User: A loop tryptophan stands out at this site on the target, a DUF192 domain-containing protein from Pseudomonadota. How does the minibinder meet it?

Target: MLRILAAAALTLLAPPCSRGDAGAAEGAGTAKRVTLTIAGPKGSHEFRVEVAATADAQERGLMFRTDIPKDGGMLFAPYPPDGGPPKPAILWMKNTPSPLDILFIRPDHTIARIAENTVPFSETPIPSGEAVAAVLEINGGRANELGIDEGGKVTWESGPGESKAG

Starting binder: MDKLLEHFPEIVQAAKEALKERARERGEEVPPDEVFLRHKASVLSDTQMKLWIYNSLSGKTSAVIVDVDTGEVRIEGD

Advisor: Structures and outcomes here are all computed predictions, with nothing measured in a lab. The binder's first helix covers that tryptophan, target W92, and nearby I90, while its first strand pairs with the target's backbone. Each mutant is built on and compared with the best binder so far, the template.

User: What about L to D at position 57 with T to M at position 61?

Advisor: This mutant is predicted to bind much more weakly, with no reliable pose. Binder L57 has no steady contact, whereas T61 hydrogen-bonds to target D56. Losing that hydroxyl may matter, but neither mutation is isolated.

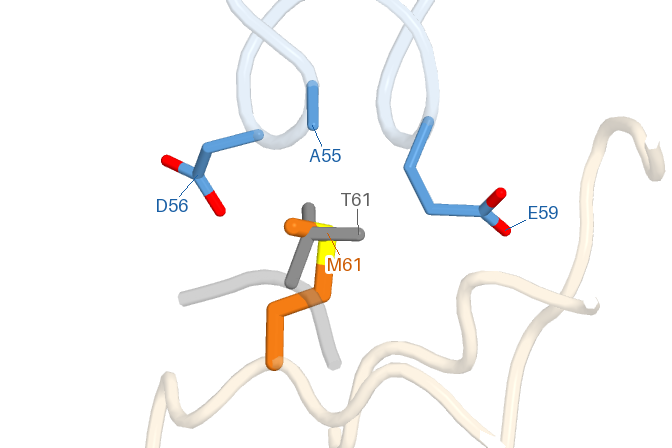
T to M at position 61, with the old side chain gray, the new one orange, and target A55, D56 and E59 blue. Here and below, any dashes link polar atoms that lie close in one sampled model; only those that persist from model to model count as bonds in the text.

User: And W to H at position 52?

Advisor: The model has it binding much more weakly. On the second strand, binder W52 lies against target A55, E59, P81 and D82. Histidine may be too short to span that patch, though its placement is uncertain.

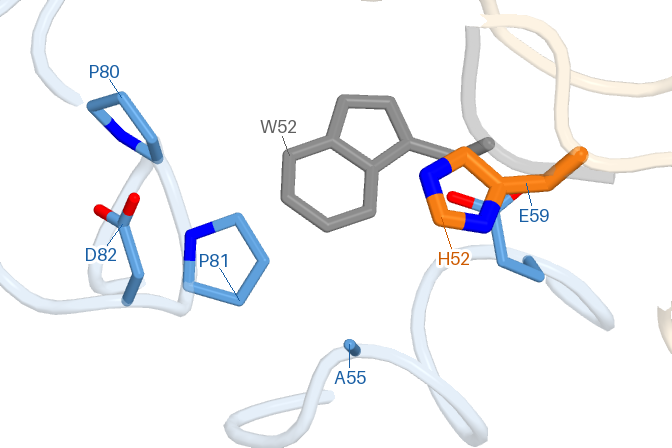
W to H at position 52, beside target A55, E59, P81 and D82.

User: F to A at position 36, plus K to Y at position 60?

Advisor: The pair is predicted to bind much more weakly and yields no trustworthy pose. Binder F36 only grazes target N95, as binder K60 does target D56, so the contacts don't explain the drop.

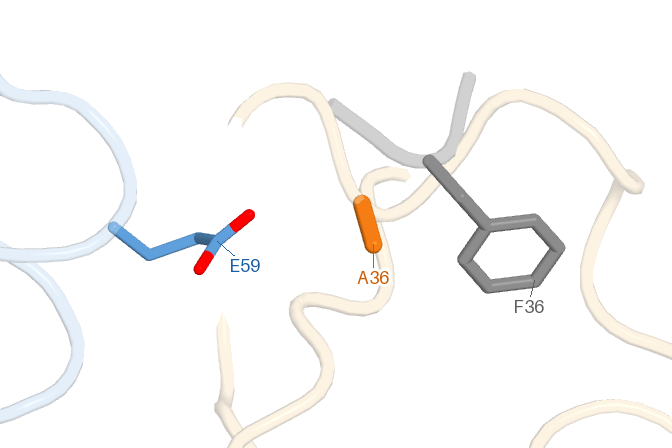
F to A at position 36, with target E59.

User: What does L to Q at position 57 do?

Advisor: Predicted binding is essentially unchanged, so the template stays. Neither side chain keeps contact with the target from this loop.

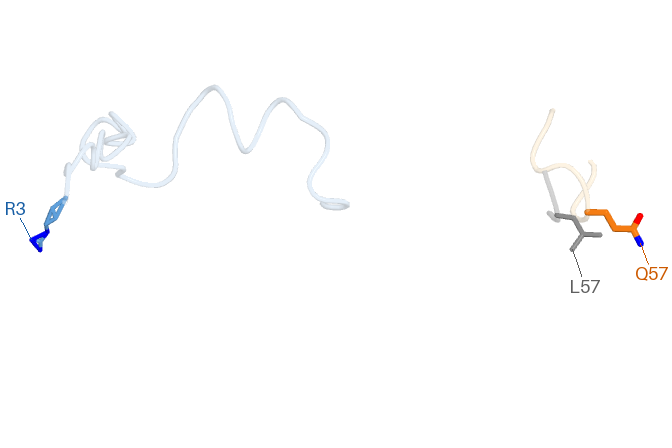
L to Q at position 57, with target R3.

User: How about F to N at position 36 and S to L at position 42?

Advisor: This one is predicted to bind more weakly, and its pose is unresolved. Binder S42 hydrogen-bonds to target Y79, which leucine's side chain cannot do. However, both mutants that replace binder F36 fare poorly, so either mutation could be responsible.

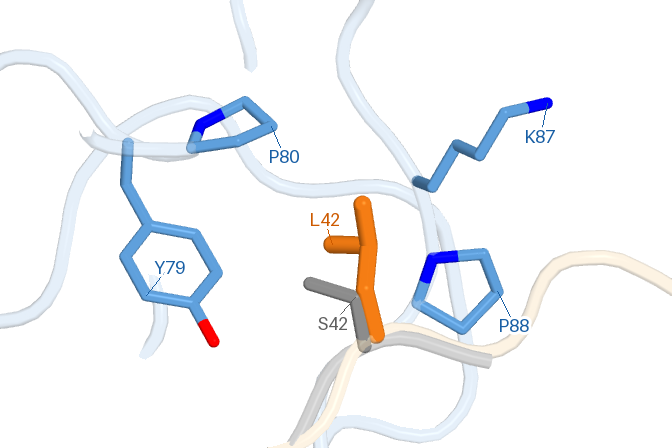
S to L at position 42, near target Y79, K87 and P88.

User: F to L at position 8, together with H to F at position 39?

Advisor: The mutant is expected to bind more weakly. In the helix, the smaller L8 keeps target W92 and P125 but loses I90. Binder F39 adds a backbone hydrogen bond with target W92, while binder S42 loses its bond to target Y79. The losses may outweigh the gains.

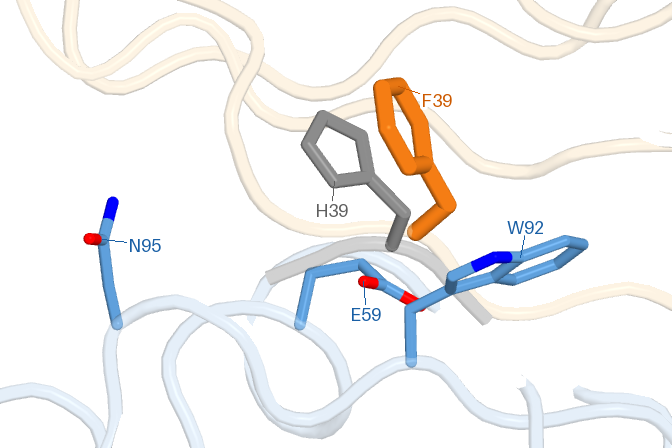
H to F at position 39, beside target E59, W92 and N95.

User: What about K to I at position 40 with Y to N at position 54?

Advisor: It is predicted to bind more tightly and becomes the template. Binder I40 gives up lysine's salt bridge to target E59 but stays against F76, Y79 and L91, greasy neighbors that plausibly prefer an uncharged side chain. Binder N54 only brushes target D56 and E59, where tyrosine rested on E59 and R60. Either mutation could contribute.

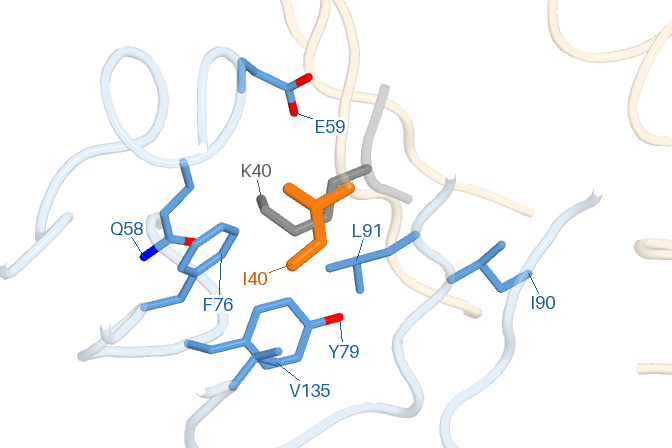
K to I at position 40, among target Q58, E59, F76, Y79 and L91.

User: And R to L at position 38 with I to K at position 40?

Advisor: That mutant is predicted to bind much more weakly, without a dependable pose. It removes binder R38, which leans on target W92 and K94, and returns a charge to position 40. The starting binder accommodates that lysine, so charge may be only part of the cause.

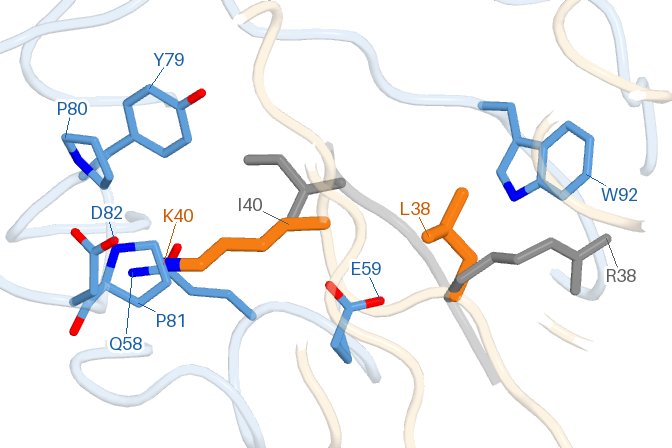
R to L at position 38 and I to K at position 40, laid onto the template's pose near target E59, Y79 and W92.

User: R to N at position 38 alone?

Advisor: This is predicted to bind much more tightly, and it is carried forward. Arginine holds a positive charge close to target K94. Asparagine keeps the backbone bond to target W92 and hydrogen-bonds to E59, so it probably trades repulsion for a favorable polar contact.

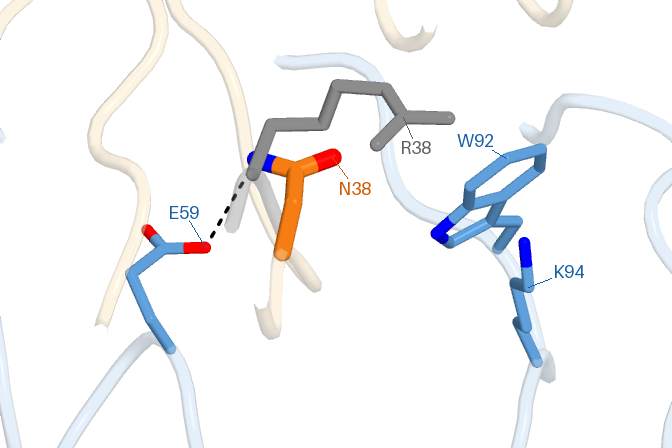
R to N at position 38, with target E59, W92 and K94.

User: What happens with H to L at position 39?

Advisor: Modelled binding stays level, and histidine remains. In this template, binder H39 sits against target E59, F76 and L91 and hydrogen-bonds to E137. Leucine loses that bond but reaches target M63 and keeps the backbone bonds to E59 and W92, which may compensate.

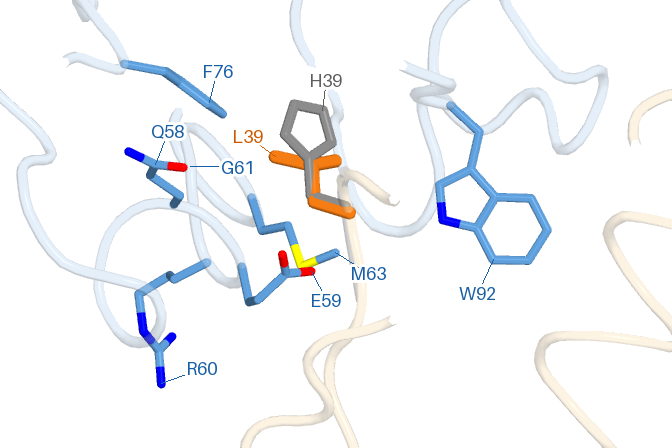
H to L at position 39, among target E59, M63, F76 and W92.

User: K to I at position 16, plus A to V at position 41?

Advisor: The mutant is predicted to bind more tightly, so both mutations join the template. Replacing binder K16 removes another positive charge near target K94. Binder V41 keeps alanine's backbone bonds to target Y79 and I90 and adds packing against I90. Valine also suits strands, but the two contributions can't be separated.

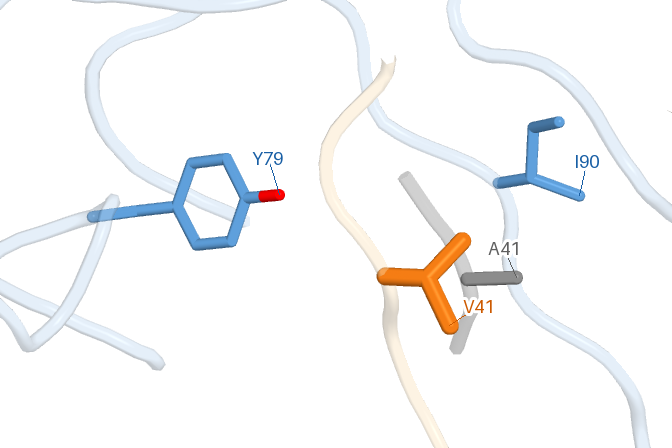
A to V at position 41, beside target Y79 and I90.

User: How does L to M at position 37 fare?

Advisor: Predicted affinity is about the same, and leucine stays. Both hydrophobic side chains reach from the binder's loop to target M63 and F64, so losing the contact with target R60 seems to cost little.

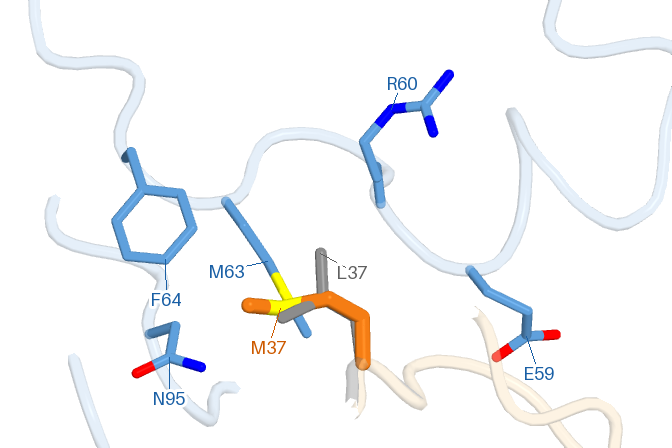
L to M at position 37, near target R60, M63 and F64.

User: And I to E at position 40?

Advisor: It is predicted to bind much more weakly and cannot be placed reliably. Binder I40 nestles among target Q58, Y79, A89 and L91. Glutamate would likely bury a negative charge there, close to target E59.

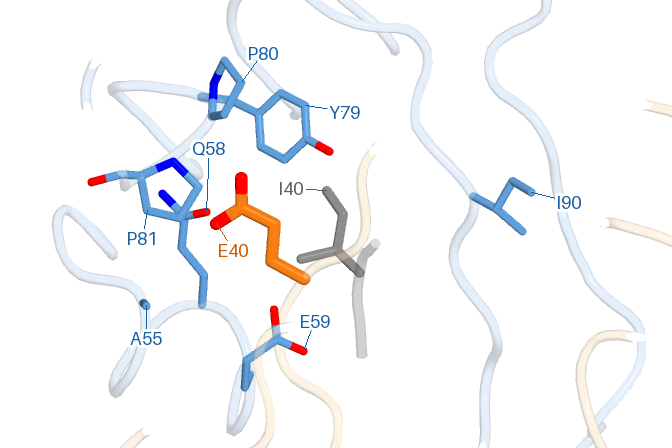
I to E at position 40, laid onto the template's pose near target Q58, E59 and Y79.

User: P to F at position 9 with E to V at position 17?

Advisor: Computed binding hardly moves, so neither is kept. Binder F9 touches target W92 just as proline does, and neither residue at binder position 17 engages the target steadily.

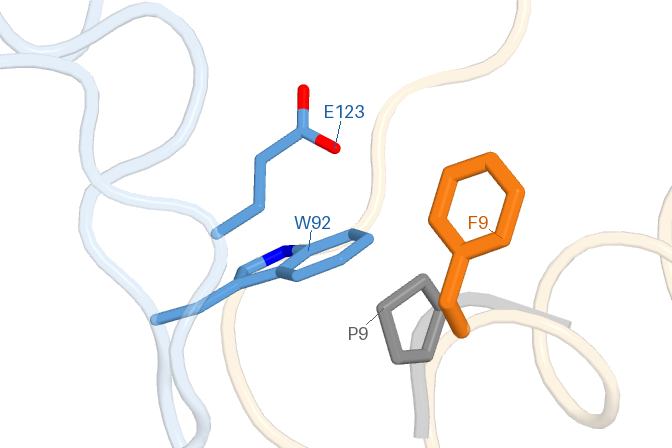
P to F at position 9, with target W92 and E123.

User: What about L to F at position 37 and I to A at position 40?

Advisor: This mutant is predicted to bind more weakly. Binder F37 keeps target M63 and F64 and exchanges R60 for N95. Binder A40 still meets target L91 but loses Q58, Y79 and A89. An underfilled pocket is a plausible cause, though phenylalanine may contribute.

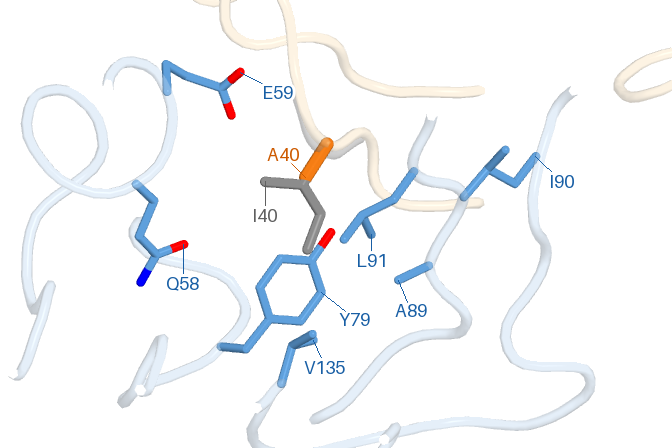
I to A at position 40, among target Q58, Y79, A89 and L91.

User: And W to R at position 52?

Advisor: Predicted binding is comparable, and tryptophan stays. Arginine loses target A55, keeps E59 and P81, and forms a salt bridge with D82. Its reach and charge may supply what histidine lacks, although that mutant has a different template.

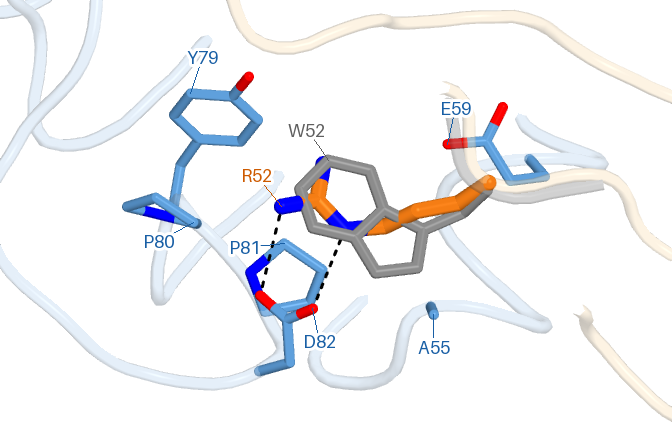
W to R at position 52, beside target A55, E59, P81 and D82.

User: Which design comes out best overall?

Advisor: The current template, which is predicted to bind much more tightly than the starting binder: MDKLLEHFPEIVQAAIEALKERARERGEEVPPDEVFLNHIVSVLSDTQMKLWINNSLSGKTSAVIVDVDTGEVRIEGD

It carries K to I at position 16, R to N at position 38, K to I at position 40, A to V at position 41 and Y to N at position 54.

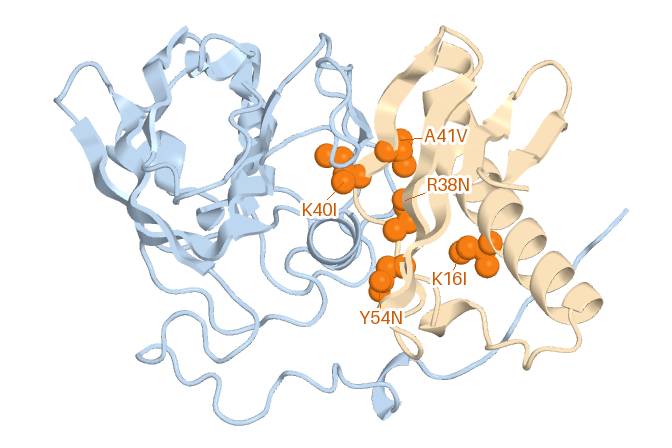
The whole final complex, with the target pale blue, the binder pale orange and side chains that differ from the start as orange spheres.

User: So what does this target want from a binder?

Advisor: The predictions favor a loop and strand, binder positions 38 to 43, whose backbone hydrogen-bonds to target W92, I90, P88 and Y79. Position 38 does best with neutral, polar asparagine facing target E59, and position 40 with a hydrophobic side chain large enough to fill the space by target Y79 and L91. Valine suits position 41, position 39 accepts histidine or leucine, and neighboring position 37 takes leucine or methionine.

Around that core, the favored designs keep hydrophobic binder L5, F8 and V12 over target I90 and W92, and tryptophan or arginine at position 52 near target D82. They also retain binder F36 and the hydroxyls of S42 and T61, though none of these three is tested alone. The predictions argue against positive charge near target K94, histidine at binder position 52, and an acidic or, less certainly, very small residue at binder position 40.